Scientist: The target is a response regulator from Pseudomonadota, with this sequence: MNTKARATVAVVDDDLVVLESVSDLLESAGYAALTFSSANALLRGEALQAIDCLISDICMPGLDGWEVMALAHQQRPLLPIILFTADDQAARMTRSMPLARDVHALFRKPFDAQALLSAIADALEPRR

The starting minibinder is: SLSPSKRRLIEALRRNGFEVVKLKRAKLAGRYYIVVRDRNGREQVGPIASRNFDLSEEEIERIIREFKEAAEEEAQ

In silico complex, binder last:
């Protein structure tokens, strides 16, 4: 189907089943999904300049999601970033951290499909 | 024509208030993800750890607990 996408969203997670589940959801909502199984795959290419929103897992080998956010914001300071965590206790602690102000939304796995799509739509609204 | 392990998970989820909406084998991972509808009508998405869907009772109980915790957090 050659339908124009609502926006382009990158997803970074070393768990391939998570990548496919989020990609399927994004595409069902009309977004173009770019998936990356490592932070380096995202950061070494040119995708960062082409995307409208970034979703990253926090716990990954190599660069973690906090490091991905910091590096992405060096190039794209206003890029909305959504983070995933596997642990709801860590999610609560993460929300209290000073860096949490740079995170558009934080989710755990399993995740609420409608809440994720709503967070993405909110992130893409013009600021003014 | 569901495998016995898939039927066990689906029935256990149903007994705990979750309707299975989708169960899909991810092409690249060779594992499944599942979409369930909770008691509030919201869809929860989660990966299934087992590659061939050969789940023990303990794994099924853990999956159910994870969905219960996710549903309770969103309800609050």
């Amino acid at each position: 189907m050659n339908t124009k996408a609502r926006a382009t969203v990158a997803v970074v997670d070393d768990d391939l089943v998570v990548l496919e589940s989020v990609s399927d959801l994004l595409e069902s909502a009309g977004y173009a999904a770019l998936t990356f199984s490592s932070a380096n795959a995202l950061l070494r290419g040119e995708a960062l300049q082409a995307i409208d929103c970034l979703i990253s897992d926090i716990c990954m080998p190599g660069l973690d999601g906090w490091e991905v956010m910091a590096l992405a914001h060096q190039q794209r300071p206003l890029l909305p970033i959504i983070l995933f965590t596997a642990d709801d206790q860590a999610a609560r602690m993460t929300r209290s951290m000073p860096l949490a102000r740079d995170v558009h939304a934080l989710f755990r796995k399993p995740f609420d499909a409608q809440a994720l799509l709503s967070a993405i739509a909110d992130a893409l609204e013009p600021r003014r | 024509s569901l495998s016995p392990s898939k039927r066990r998970l689906i029935e256990a989820l149903r007994r705990n208030g979750f309707e299975v909406v989708k169960l899909k084998r991810a092409k690249l991972a060779g594992r499944y993800y599942i979409v369930v509808r909770d008691r509030n009508g919201r869809e929860q998405v989660g990966p299934i750890a087992s590659r061939n869907f050969d789940l023990s009772e303990e794994e099924i109980e853990r999956i159910i607990r994870e969905f219960k915790e996710a549903a309770e957090e969103e309800a609050q």

Colleague: Every structure and every effect on binding here is computed, not measured.

Scientist: Does V to F at position 45 make this a better or a worse binder?

Colleague: A far worse one, by prediction. Binder V45, in strand 3, rests against target F111 and shares a backbone hydrogen bond with it. The mutant cannot be placed reliably, but an aromatic ring is plausibly too bulky where the backbones meet. The starting design remains the current lead.

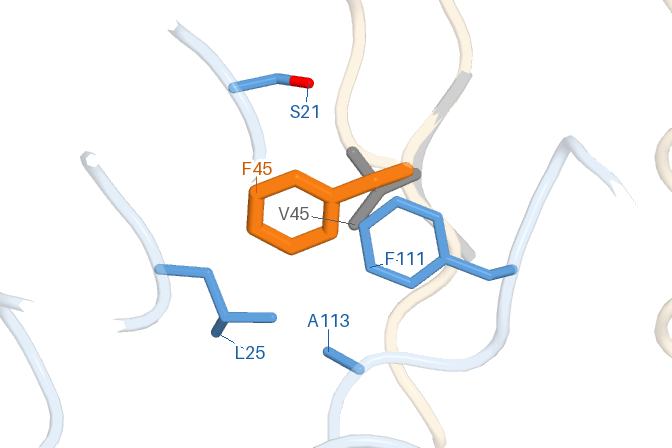
V to F at position 45, with the old side chain gray, the new one orange, and target S21, L25, F111 and A113 blue. These views use one predicted model apiece and draw its polar contacts as dashes; some don't hold up in repeat predictions, and the text doesn't count them.

Scientist: Is complex formation favoured or disfavoured by E to K at position 43?

Colleague: Neither; the prediction is about the same. Both residues hydrogen-bond from strand 3 to target A113, backbone to backbone, which probably explains why reversing the charge matters little. The lead keeps E43.

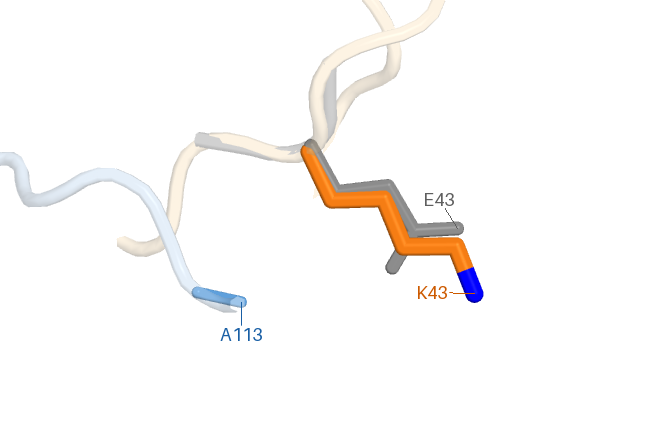
E to K at position 43, beside target A113.

Scientist: Does K to Y at position 24 weaken binding?

Colleague: Yes, predicted binding falls sharply. Binder K24, in strand 1, forms salt bridges with E20 and D24 on a target helix. Tyrosine has no positive charge to offer them, a likely cause, though the mutant's placement is uncertain.

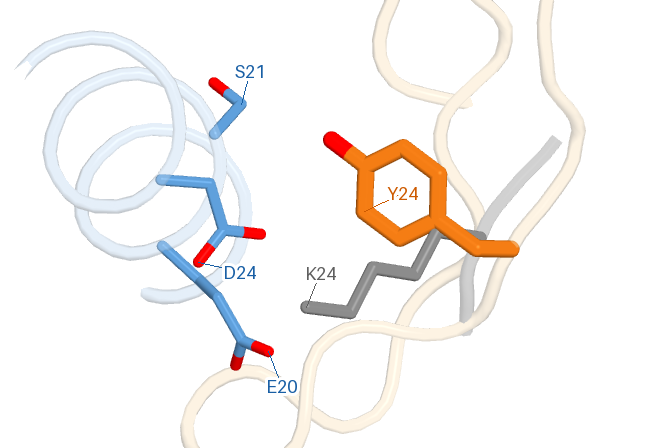
K to Y at position 24, overlaid on the lead's pose, with target E20, S21 and D24.

Scientist: Take R to H at position 25, E to R at 43 and V to I at 45. Does that help, hurt or do nothing?

Colleague: It is predicted to hurt badly. In the lead, binder R25 only grazes target E20, while E43 and V45 bond to the target backbone at A113 and F111. No trustworthy complex emerges, and the blame cannot be assigned to one mutation.

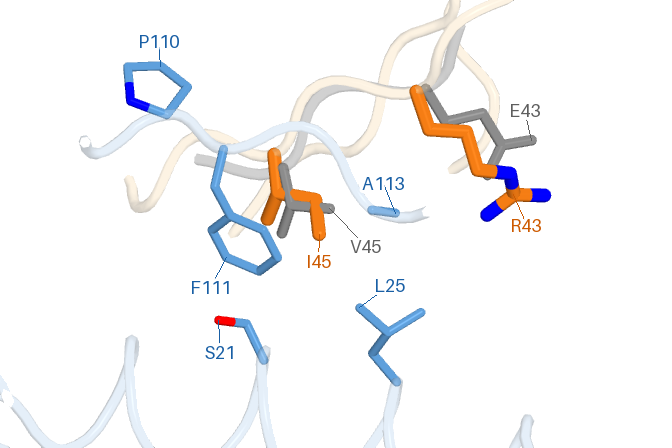
V to I at position 45 and E to R at 43, overlaid on the lead's pose, near target L25, F111 and A113.

Scientist: Is the binder better or worse with Y to N at position 33, R to K at 42 and E to M at 43?

Colleague: Much worse, as modelled. Binder Y33, in strand 2, lies across target V17, E20, S21 and D24 and hydrogen-bonds to D24. Binder R42 forms a salt bridge with target D112. Asparagine probably cannot cover the helix as tyrosine does, but the mutations are not separated and the new contacts are uncertain.

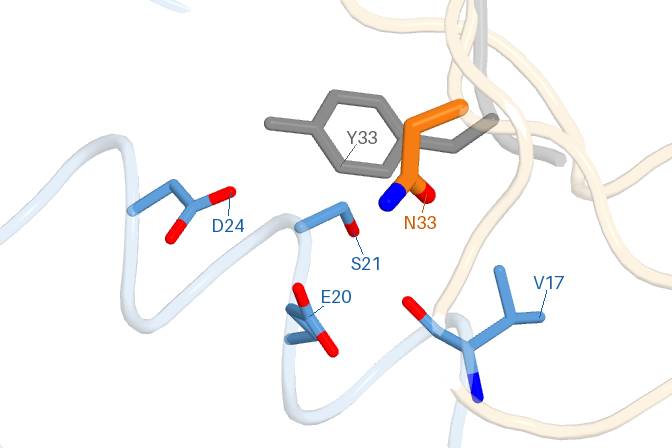
Y to N at position 33, overlaid on the lead's pose, with target V17, E20, S21 and D24.

Scientist: Do K to Y at position 27, Y to S at 33 and F to V at 67 favour the complex?

Colleague: They strongly disfavour it in the prediction. The binder's loop residue K27 makes a backbone hydrogen bond to target E20, and its F67, in helix 2, leans on target P110. Removing the rings at 33 and 67 may strip packing from both patches, though there is no dependable structure to confirm it.

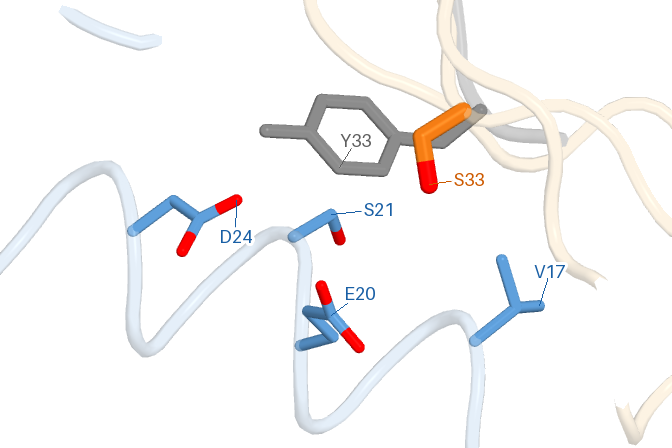
Y to S at position 33, overlaid on the lead's pose, with target V17, E20, S21 and D24.

Scientist: Does K to R at position 24 weaken binding?

Colleague: Yes, it is expected to. Arginine keeps the charge that pairs with target E20 and D24, yet the mutant finds no convincing placement. Lysine's smaller charged tip may fit those acids better. The starting design is still the lead.

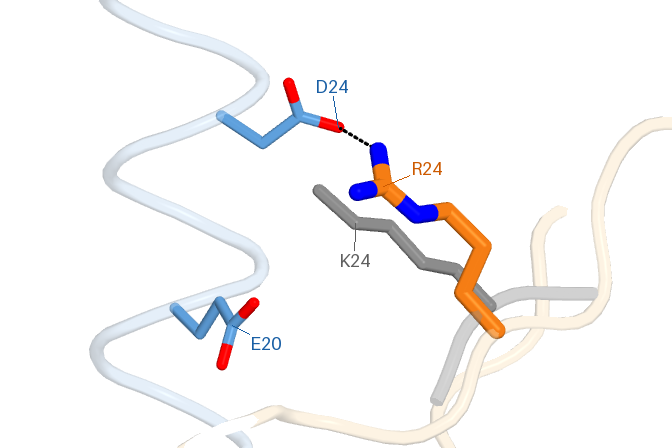
K to R at position 24, with target E20 and D24.

Scientist: How would you rate Q to Y at position 44: helpful, harmful or neutral?

Colleague: Very helpful, by prediction. Binder Q44, in strand 3, contacts target D112, and tyrosine keeps that contact while also reaching F111. Its broad ring probably buries more of this target loop. This mutant becomes the current lead.

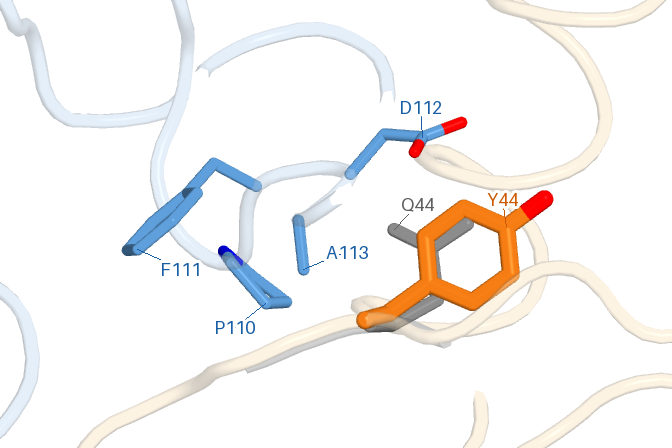
Q to Y at position 44, with target P110, F111, D112 and A113.

Scientist: On that lead, does Y to L at position 33 give a better or a worse binder?

Colleague: A far worse one in the model. Binder Y33 here covers target E20, S21 and D24 and hydrogen-bonds to D24. The mutant's arrangement is unresolved, but leucine has neither ring nor hydroxyl, so hydrophobic bulk seems insufficient on this polar surface.

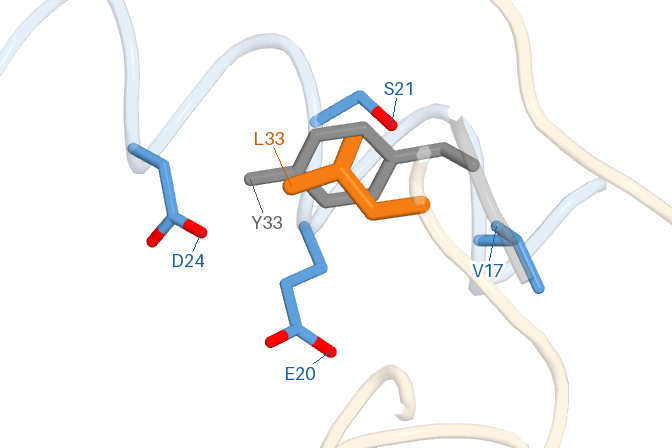
Y to L at position 33, with target V17, E20, S21 and D24.

Scientist: Is the complex favoured or disfavoured by K to R at position 24, R to E at 42 and E to M at 74?

Colleague: Heavily disfavoured, as computed. Binder R24 loses lysine's salt bridges and merely brushes target D24. At binder position 42, a salt bridge to target D112 becomes a meeting of negative charges. Binder M74, in helix 2, still touches D112 and removes a similar repulsion, but any benefit is apparently outweighed.

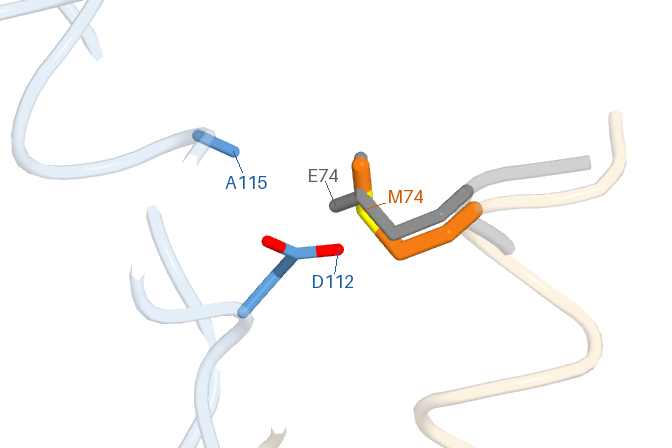
E to M at position 74, with target D112 and A115.

Scientist: Does Y to F at position 33 weaken binding?

Colleague: Yes, the predicted loss is large. Phenylalanine still covers target E20, S21 and D24 but cannot hydrogen-bond to D24. Elsewhere, salt bridges from binder K24 to target E20 and binder E69 to target R108 disappear, while binder K22 gains one to D24 and binder L28 gains a backbone hydrogen bond to E20. Since the mutation removes only the hydroxyl, that group appears crucial.

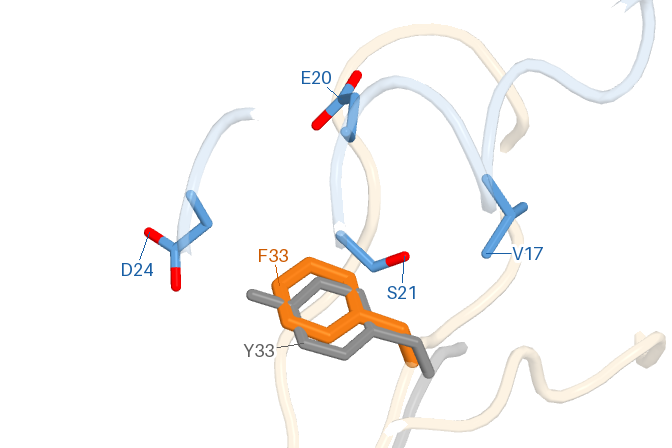
Y to F at position 33, with target V17, E20, S21 and D24.

Scientist: Does A to G at position 26 help, hurt or make no difference?

Colleague: It hurts predicted binding greatly. Binder A26 sits in a loop against target V17 and E20, whereas glycine hardly reaches E20. Losing the methyl group removes packing and may also loosen the loop.

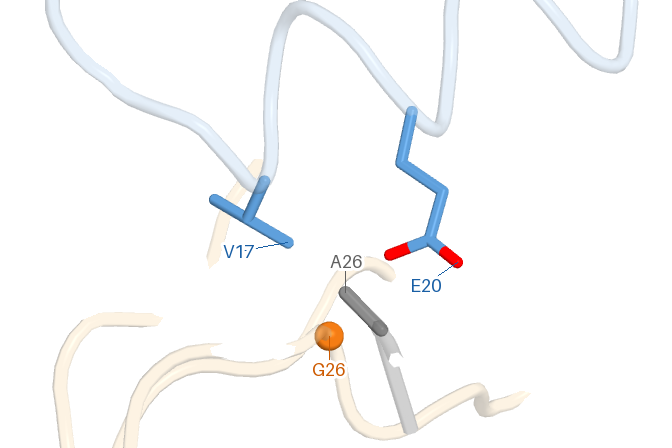
A to G at position 26, with target V17 and E20.

Scientist: Is the binder better or worse with V to I at position 45 alone?

Colleague: Better, the prediction says. Isoleucine keeps the backbone bond and packing with target F111 and extends to L25 and A113. Its extra carbon seems to fill hydrophobic space without phenylalanine's bulk. The gain comes although binder A26 and A29 lose contact with target E20 and L16 respectively, and binder E73 nears the like-charged target D88. The earlier triple mutant containing I45 may therefore suffer from its other mutations or its different background. The current lead now carries Y44 and I45.

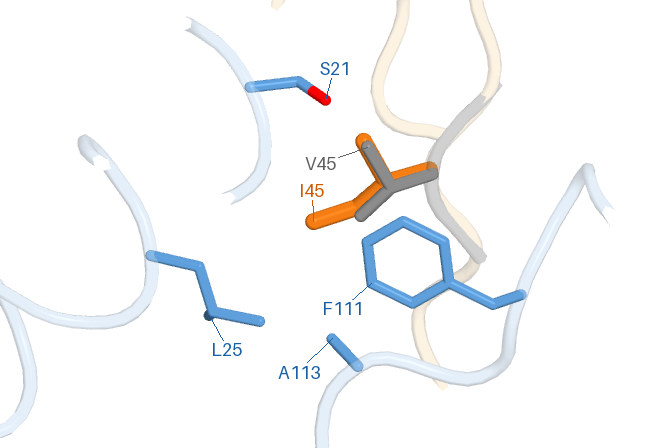
V to I at position 45, with target S21, L25, F111 and A113.

Scientist: Do A to K at position 26, E to F at 69 and E to Q at 74 favour complex formation?

Colleague: No, they are predicted to disfavour it strongly. In the lead, binder A26 touches target V17, binder E69 pairs with target R108, and binder E74 lies against the like-charged target D112. Lysine might crowd the loop, and phenylalanine cannot make a salt bridge, but neither is isolated and the mutant's position is unreliable.

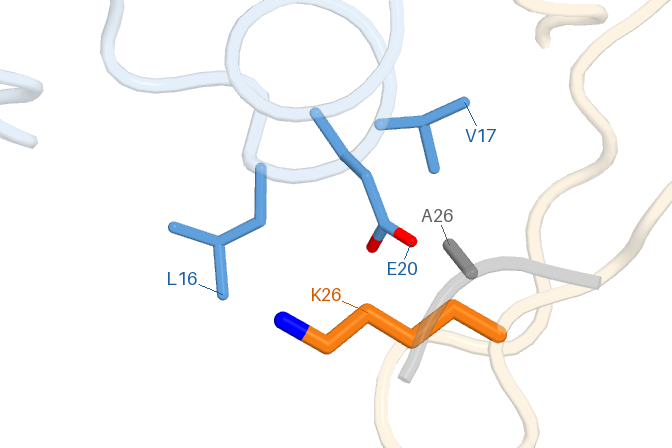
A to K at position 26, overlaid on the lead's pose, with target L16, V17 and E20.

Scientist: Does A to S at position 29 weaken binding?

Colleague: Yes, modelled binding is weaker. In this binder loop, alanine skims target V17, and serine skims both L16 and V17. Binder P47 loses its contact with V17, while A26 regains target E20. A hydroxyl may suit these hydrophobic neighbours poorly, though such faint contacts explain little.

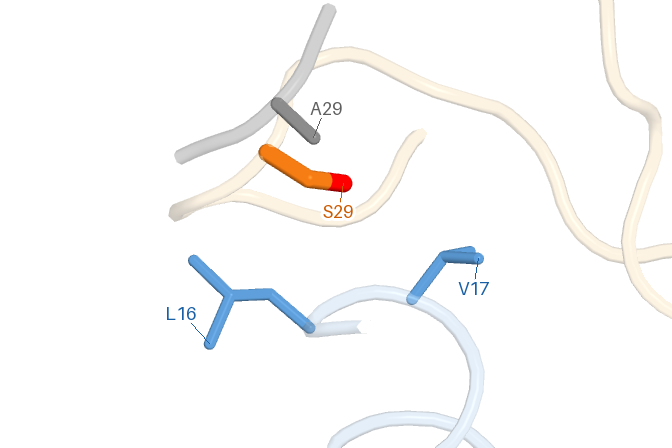
A to S at position 29, with target L16 and V17.

Scientist: How do you rate Y to W at position 44, G to S at 46 and E to D at 66?

Colleague: Together they are predicted to help. Binder W44 retains the contacts with target F111 and D112, and binder D66, in helix 2, stays against target P110. Binder S46, in strand 3, settles onto P110, which glycine scarcely reaches. The larger ring or the added packing could be responsible, but no mutation can be credited alone. All three enter the lead.

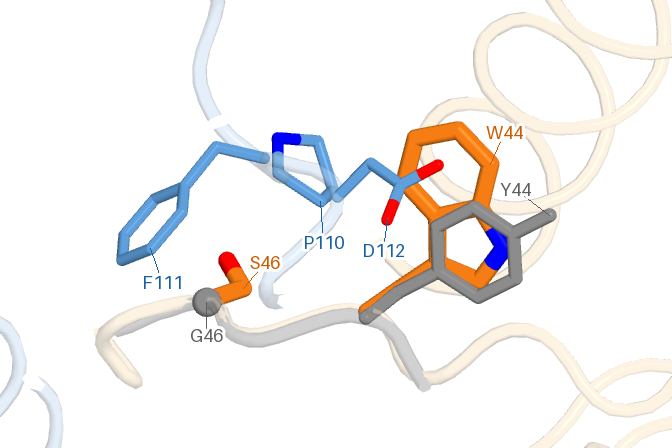
Y to W at position 44 and G to S at 46, with target P110, F111 and D112.

Scientist: Which design is best overall?

Colleague: That one, carrying W44, I45, S46 and D66. It is predicted to bind far better than the start, with a confidently modelled interface. Its sequence is: SLSPSKRRLIEALRRNGFEVVKLKRAKLAGRYYIVVRDRNGREWISPIASRNFDLSEEEIERIIRDFKEAAEEEAQ

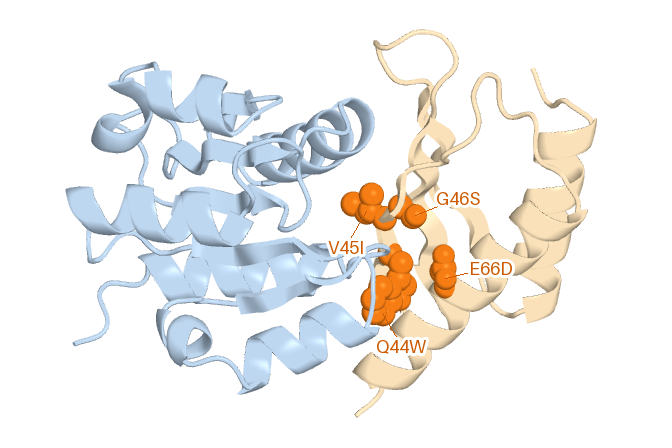
The final complex, with the target pale blue, the binder pale orange and side chains that differ from the start as orange spheres.

Scientist: What does this target want from a binder?

Colleague: Along the target loop from P110 to A113, the predictions favour backbone pairing through binder positions 43 and 45, a large aromatic at 44, and isoleucine at 45 rather than valine or, especially, phenylalanine. Position 43 tolerates glutamate or lysine. Binder S46, D66 and F67 surround target P110, though their individual value is untested.

Against the target helix bearing V17, E20 and D24, they favour lysine at binder position 24, tyrosine with its hydroxyl at 33, and alanines at 26 and 29. They argue against even the conservative substitutes R24, F33, G26 and S29 and, less certainly, against an acid at binder position 42 facing target D112.